A loop arginine stands out at this site on RNA 2',3'-cyclic phosphodiesterase: the starting minibinder, a helical chain of 71 residues, surrounds it with acidic side chains. All structures and binding outcomes here are computer predictions, not measurements.

Target: MRAFLGISISEDLKNKILNIQKKFSAFDIKFVEPENLHFNLKFFREIENENIEKLRRVVEEIVKKYQPFDIEIRGLGVFPNKSYIRVVWIGVKEGYNNLMSLVEEIQNSIEDLGFVKEEKFVPHLTLGRVRTARNEEELKKLVEELQDVEIGSMKIDSIKLFQSKLSPKGPVYEEVFNAKI

Starting binder: LTEEDLEYHLQQSIPFDSEFDELLDKIEKMSESSKEKLKQKIKKLKKAKEENDEEELDKTINDIFKFIDSQ

This is the structural model for those sequences.
Amino acid sequence: MRAFLGISISEDLKNKILNIQKKFSAFDIKFVEPENLHFNLKFFREIENENIEKLRRVVEEIVKKYQPFDIEIRGLGVFPNKSYIRVVWIGVKEGYNNLMSLVEEIQNSIEDLGFVKEEKFVPHLTLGRVRTARNEEELKKLVEELQDVEIGSMKIDSIKLFQSKLSPKGPVYEEVFNAKI
Amino acid sequence: LTEEDLEYHLQQSIPFDSEFDELLDKIEKMSESSKEKLKQKIKKLKKAKEENDEEELDKTINDIFKFIDSQ
Repeated sequence: MRAFLGISISEDLKNKILNIQKKFSAFDIKFVEPENLHFNLKFFREIENENIEKLRRVVEEIVKKYQPFDIEIRGLGVFPNKSYIRVVWIGVKEGYNNLMSLVEEIQNSIEDLGFVKEEKFVPHLTLGRVRTARNEEELKKLVEELQDVEIGSMKIDSIKLFQSKLSPKGPVYEEVFNAKI
Repeated sequence: LTEEDLEYHLQQSIPFDSEFDELLDKIEKMSESSKEKLKQKIKKLKKAKEENDEEELDKTINDIFKFIDSQ
């Protein structure tokens, strides 16, 4: 199955995120729907059903080492870089190191299951994906104006595996398991 | 370079997540001539990483995304 480990965005932050997405409404951007807002921790293009239970056990053992912690969702970023904007996202400030420690431990532990470790991990909440590169200078200016935008804080208290399914309207994410911290 | 090598080098050079899944699907559907052009761009990416040339790395990453987007 096509799947990823992720963290769902708390419901109380979704309206603030929607308001920030609306600031980009003049650009040709496919915005992430409220039900799909998440932090991605590890993407699996394909994972065999036999390995899902092994992955669940590994992730559950890791999260036992952590207590729930808060993150501050703040700061606008882009991928791949400011010279060519394809993705607009919001980063993590407070709680960054706790989140990075958790992700690094997951990445190291799943190598034993045969998964490739991602060496370039950036915690991010995707707002949208640019379809066409029109009004690029205006987009760059707006990104700079919002570089310190604050959404709020949320508690990290679980990690989920999502199955990603394609639909005519974009990806649909279905929870496969939930590892509580 | 195989298709797995292309994905590996992209994965090691940029943050991957569920948003890049469409990018990988475009790569799978490319013509052989387009895949060959992409392989040459990945070779430049590897060289920029080996030389720690941050400016060339950014330039090469942008070129790769622009190429894939044009397909």

That arginine is the target's Arg45. Nearby, the binder's loop between helices 1 and 2 lies against target Phe79, Val122 and His124, while helix 4 covers target Pro80 and Tyr84. Every swap is made in the parent, the best binder so far.

## Design 1: Asp17Gln

I'd call Asp17Gln neutral for predicted binding. The binder's loop aspartate packs against target Asn40 and His124 and hydrogen-bonds to the histidine. Glutamine instead touches target Glu118, with a hydrogen bond involving backbone, and binder Ile14 and Phe16 settle against target Phe79. The rearrangement seems an even trade, and the parent stays.

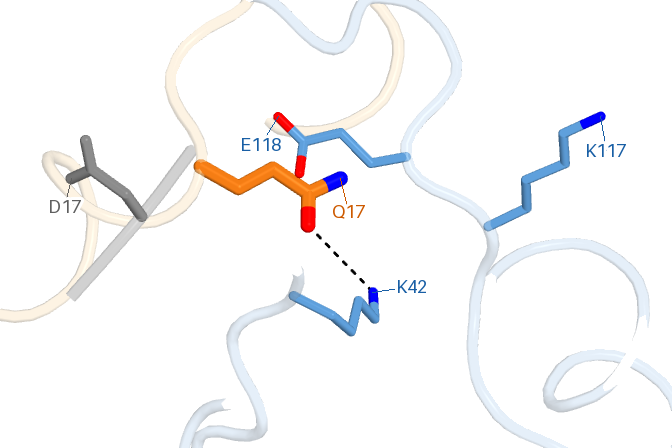
Asp17Gln near target Lys42, Lys117 and Glu118, with the old binder laid onto the new pose, the old side chain gray, the new one orange and target residues blue. Throughout, dashed lines are the polar contacts of just the one model drawn; the discussion ignores those that don't recur across predictions.

## Design 2: Gln11Asn

Introducing Gln11Asn keeps predicted affinity about level. In this parent, the helix 1 glutamine only grazes target Lys42, Val116 and Glu118, and the shorter asparagine grazes Glu118 and Lys120. There is probably little to lose in this pose. Gln11 stays.

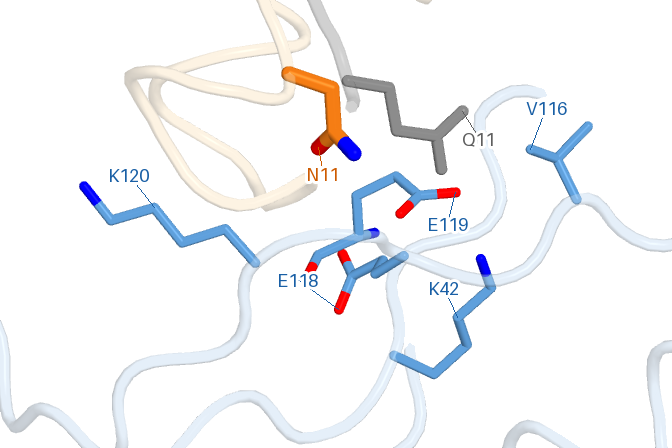
Gln11Asn beside target Lys42, Val116, Glu118 and Lys120.

## Design 3: Glu19Met

Basically, Glu19Met pushes computed binding nowhere. The helix 2 glutamate hydrogen-bonds to target Thr126 and forms a salt bridge with Arg129. Methionine gives up both and packs on target Val87, so nonpolar contact may make up for the lost polar ones. The swap is not kept.

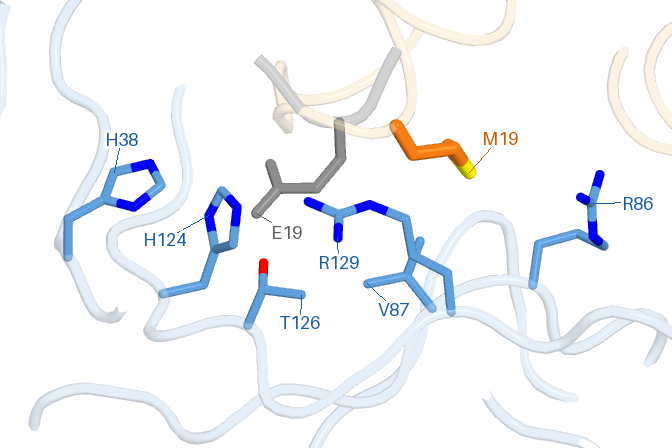
Glu19Met among target Val87, Thr126 and Arg129.

## Design 4: Leu23Asp

Predicted binding improves after Leu23Asp. The leucine, in helix 2, has no lasting contact with the target, whereas aspartate forms salt bridges with target Arg86 and Arg129. Putting a carboxylate beside these arginines probably outweighs the loss of binder Glu19's hydrogen bond to target Thr126. This design becomes the parent.

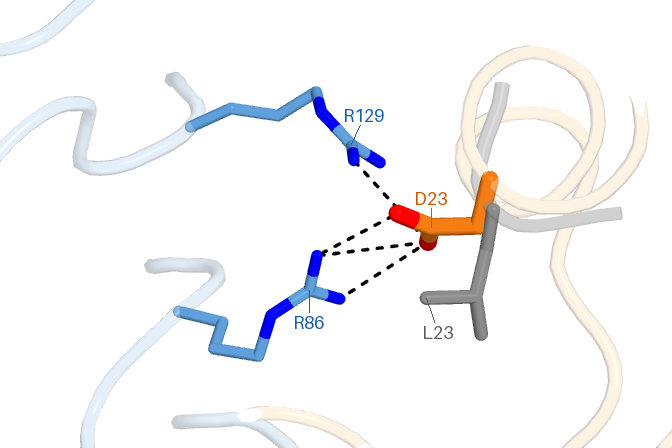
Leu23Asp with target Arg86 and Arg129.

## Design 5: Phe16Tyr

The modelled grip of the Phe16Tyr variant tightens. The loop phenylalanine rests on target Phe43, while tyrosine lies against target Arg45 and Glu118. A ring with a polar tip plausibly suits these charged neighbours, although the hydroxyl shows no hydrogen bond. Binder Glu3 also gains a salt bridge with target Arg45, so the benefit may be partly indirect. Tyr16 carries forward.

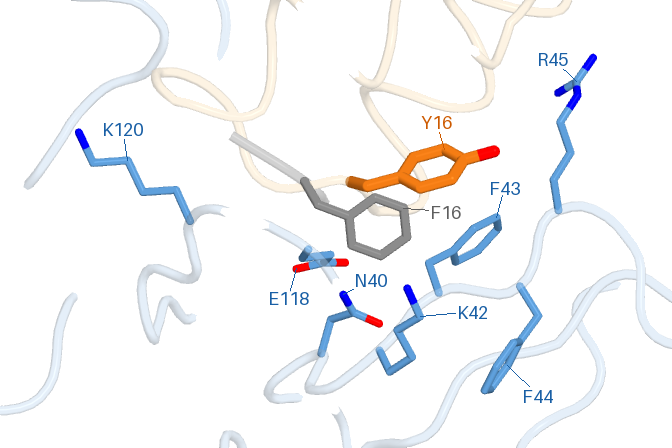
Phe16Tyr near target Phe43, Arg45 and Glu118.

## Design 6: Glu19Thr/Asp21Ser/Ile61Thr/Lys66Arg

Glu19Thr/Asp21Ser/Ile61Thr/Lys66Arg leaves the binder a stronger one, as predicted by the model. In helix 2, Thr19 gives up the glutamate's contacts with target Val87 and Thr126 and concentrates on Arg129, adding a hydrogen bond there. Ser21 trades the aspartate's salt bridges with target Arg2 and Arg45 for a hydrogen bond to Arg2, still packing on Phe43. In helix 4, Thr61 and Arg66 keep their predecessors' contacts with target Pro80 and Tyr84, respectively.

Elsewhere, binder Gln11 now hydrogen-bonds to target Lys42, and binder Tyr8 regains contact with target Val116. No single swap can take the credit, and all four pass into the new parent.

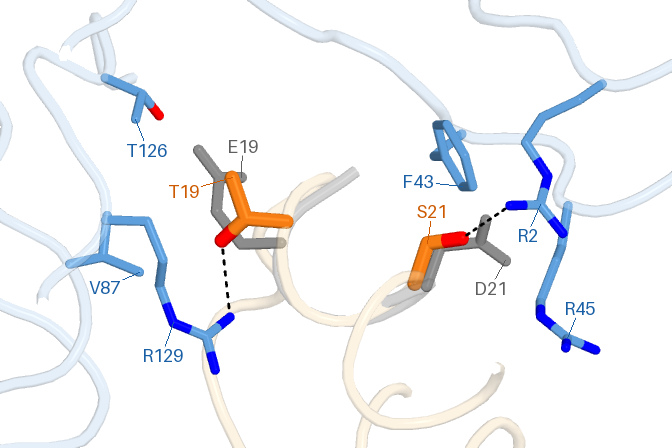
Asp21Ser and Glu19Thr with target Arg2, Phe43, Arg45, Thr126 and Arg129.

## Design 7: Gln11Val

I'd call Gln11Val a heavy loser for predicted binding. In this parent, Gln11 hydrogen-bonds to target Lys42, packs on Val116 and Glu118, and pairs its backbone with that of Glu119. Valine, short and without an amide, merely brushes Glu118. The earlier asparagine was polar and was tried before these contacts formed, which may explain why it was tolerated. Gln11 stays.

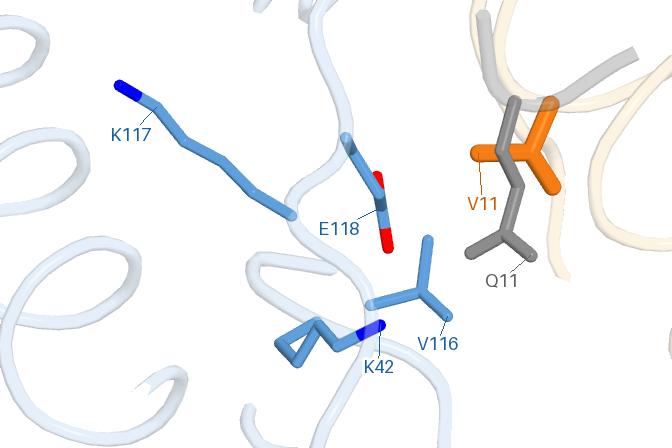
Gln11Val beside target Lys42, Val116 and Glu118.

## Design 8: Pro15Lys/Asp23Asn/Glu28Asn/Asp58Pro

Introducing Pro15Lys/Asp23Asn/Glu28Asn/Asp58Pro sharply lowers predicted affinity. In the parent, Pro15 sits on target Phe79 and Val122, Asp23 pairs with target Arg129, Glu28 pairs with target Arg45, and Asp58 touches target Asn81. The model cannot place the variant reliably, so its contacts are unknown. Removing acids, adding a lysine near a basic surface and putting proline into helix 4 could each hurt, but their effects cannot be separated. None is kept.

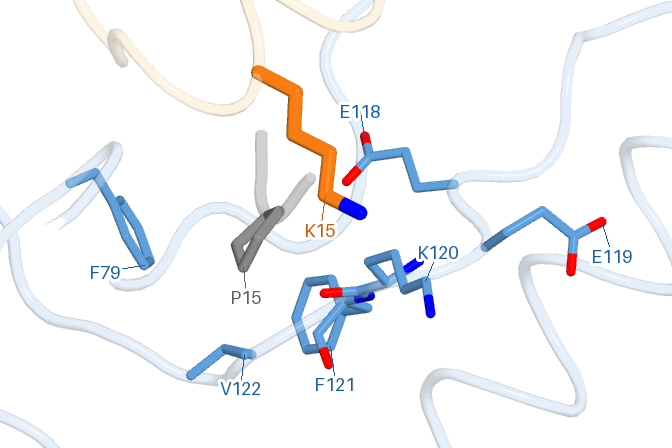
Pro15Lys near target Phe79, Lys120 and Val122, with the variant laid onto the parent's pose.

## Design 9: Asp58Glu

Basically, Asp58Glu leaves computed binding where it was. The longer acid in helix 4 still packs on target Asn81 and reaches Ser83 for a hydrogen bond. Binder Thr19 meanwhile loses a hydrogen bond to target Arg129, perhaps cancelling the gain. The parent stays.

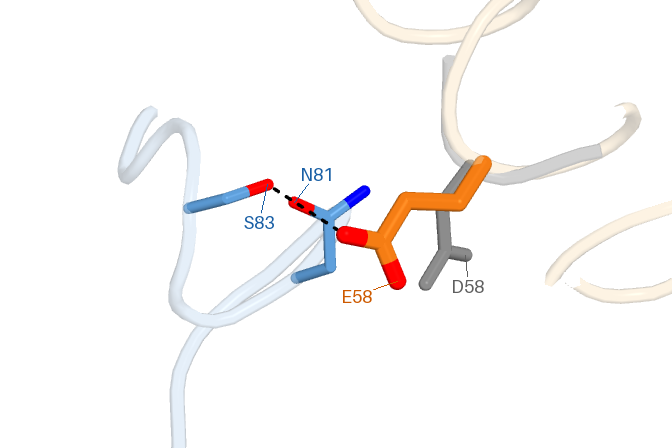
Asp58Glu with target Asn81 and Ser83.

## Design 10: Ile14Gln

Predicted binding deteriorates after Ile14Gln. Either side chain at this loop position only skims target Pro80 and Lys120. However, binder Gln11 loses its hold on target Lys42, Val116 and Glu118, suggesting that isoleucine helps position the end of helix 1. Ile14 stays.

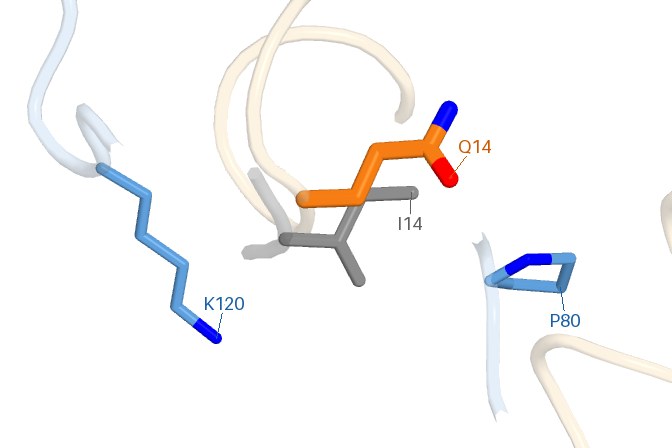
Ile14Gln near target Pro80 and Lys120.

## Design 11: Glu22Arg

The modelled grip of the Glu22Arg variant loosens greatly. The helix 2 glutamate has no persistent target contact, but arginine brings a positive charge close to target Arg129. Repulsion is the likely cause, and binder Gln11 also slips off target Lys42 and Val116. The swap is dropped.

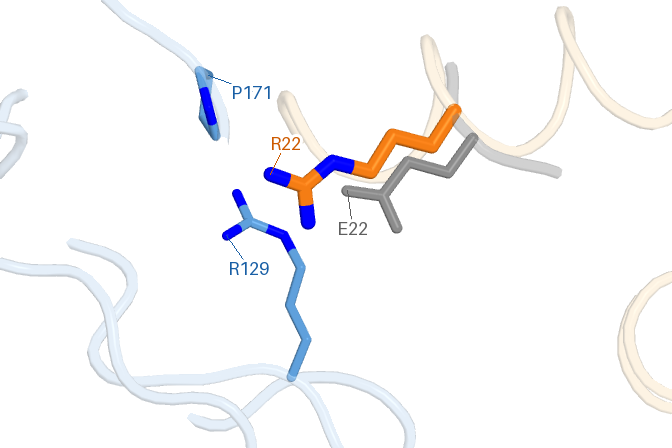
Glu22Arg near target Arg129 and Pro171.

## Design 12: Leu6Ile

Leu6Ile leaves the binder weaker in the prediction. Neither residue at this helix 1 position makes lasting contact with the target. Binder Thr19 loses a hydrogen bond to target Arg129 while binder Glu22 gains a salt bridge to it, so the contacts offer no clear explanation. Leu6 stays.

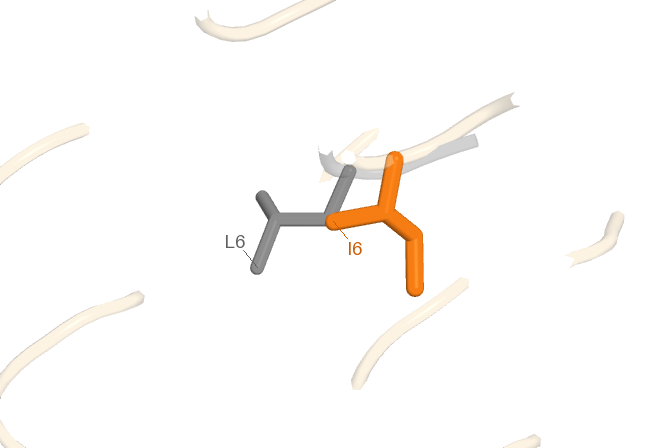
Leu6Ile, with no target residue close enough to draw.

## Design 13: Arg66Ile

I'd call Arg66Ile a loser for predicted binding. Both side chains pack on target Tyr84, though a long cationic one, such as arginine or the original lysine, may suit the aromatic ring better. Farther away, binder Gln11 loses target Lys42 and Val116, and binder Ser18 leaves target Phe43, so the cause may not be local. Arg66 stays.

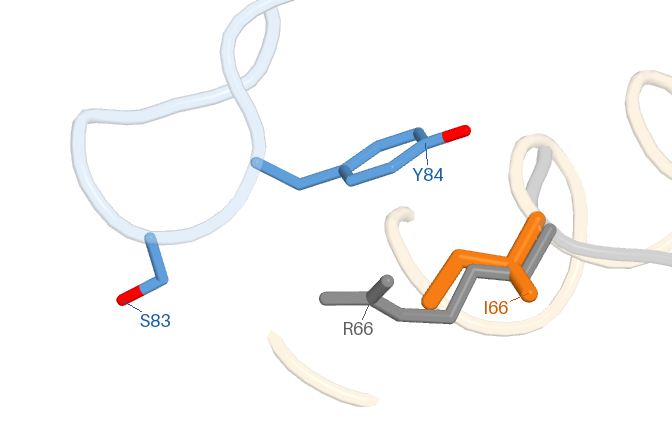
Arg66Ile beside target Ser83 and Tyr84.

## Design 14: Phe20Met

Introducing Phe20Met lowers expected affinity. The helix 2 phenylalanine lightly touches target Phe79, Val87 and Arg129, and methionine packs more closely on Phe79. Yet binder Gln11 loses target Lys42, Val116 and Glu118. The rigid ring may support the binder's shape in a way the flexible methionine cannot. Phe20 stays.

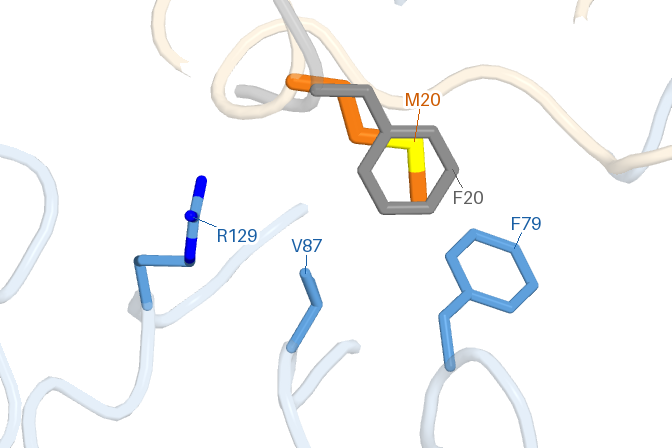
Phe20Met among target Phe79, Val87 and Arg129.

## Design 15: Ser13Gln

Basically, Ser13Gln pushes predicted binding steeply downward. At the end of helix 1, serine and glutamine alike only graze target Lys120. Binder Gln11 again lets go of target Lys42, Val116 and Glu118, hinting at a shift in this segment, but the contacts do not account for the size of the drop. Ser13 stays.

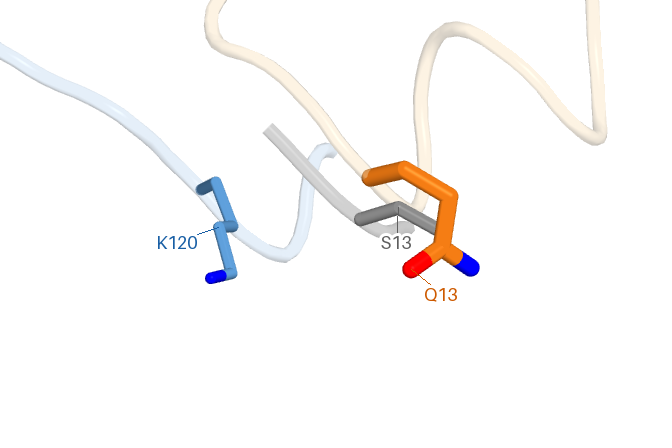
Ser13Gln near target Lys120.

## What the target wants

The best binder is design 6, which carries Phe16Tyr/Glu19Thr/Asp21Ser/Leu23Asp/Ile61Thr/Lys66Arg. It has a confidently modelled interface and is predicted to bind far better than the start.

Final binder: LTEEDLEYHLQQSIPYDSTFSEDLDKIEKMSESSKEKLKQKIKKLKKAKEENDEEELDKTTNDIFRFIDSQ

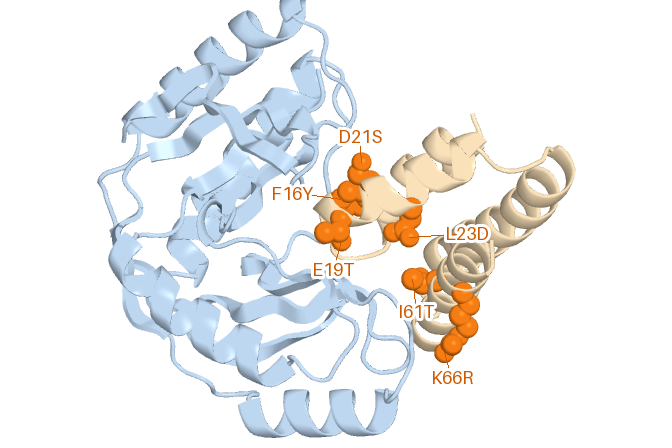
The final complex, with the target pale blue, the binder pale orange and side chains that differ from the start as orange spheres.

The predictions favor acidic and small polar side chains facing the target's arginines. Binder Asp23 and Thr19 meet Arg129, Ser21 and Asp25 meet Arg2, Asp25 and Glu28 meet Arg45, and Asp69 meets Arg86. Only for Asp23 does a single swap show the benefit.

Packing comes from binder Pro15 on target Phe79 and Val122, and from helix 4, where Thr61, Phe65 and Arg66 cover target Pro80 and Tyr84. Tyrosine is favored over phenylalanine at binder position 16, although it retains no steady contact in the final model. Position 11 appears to need glutamine's reach and amide once it engages target Lys42, a bond lost in most of the weaker designs.

The predictions argue against a positive charge at binder position 22, valine at 11 and isoleucine at 66. They also favor keeping binder Leu6, Ser13, Ile14 and Phe20, where the swaps tried weaken computed binding even though these residues have little or no contact with the target.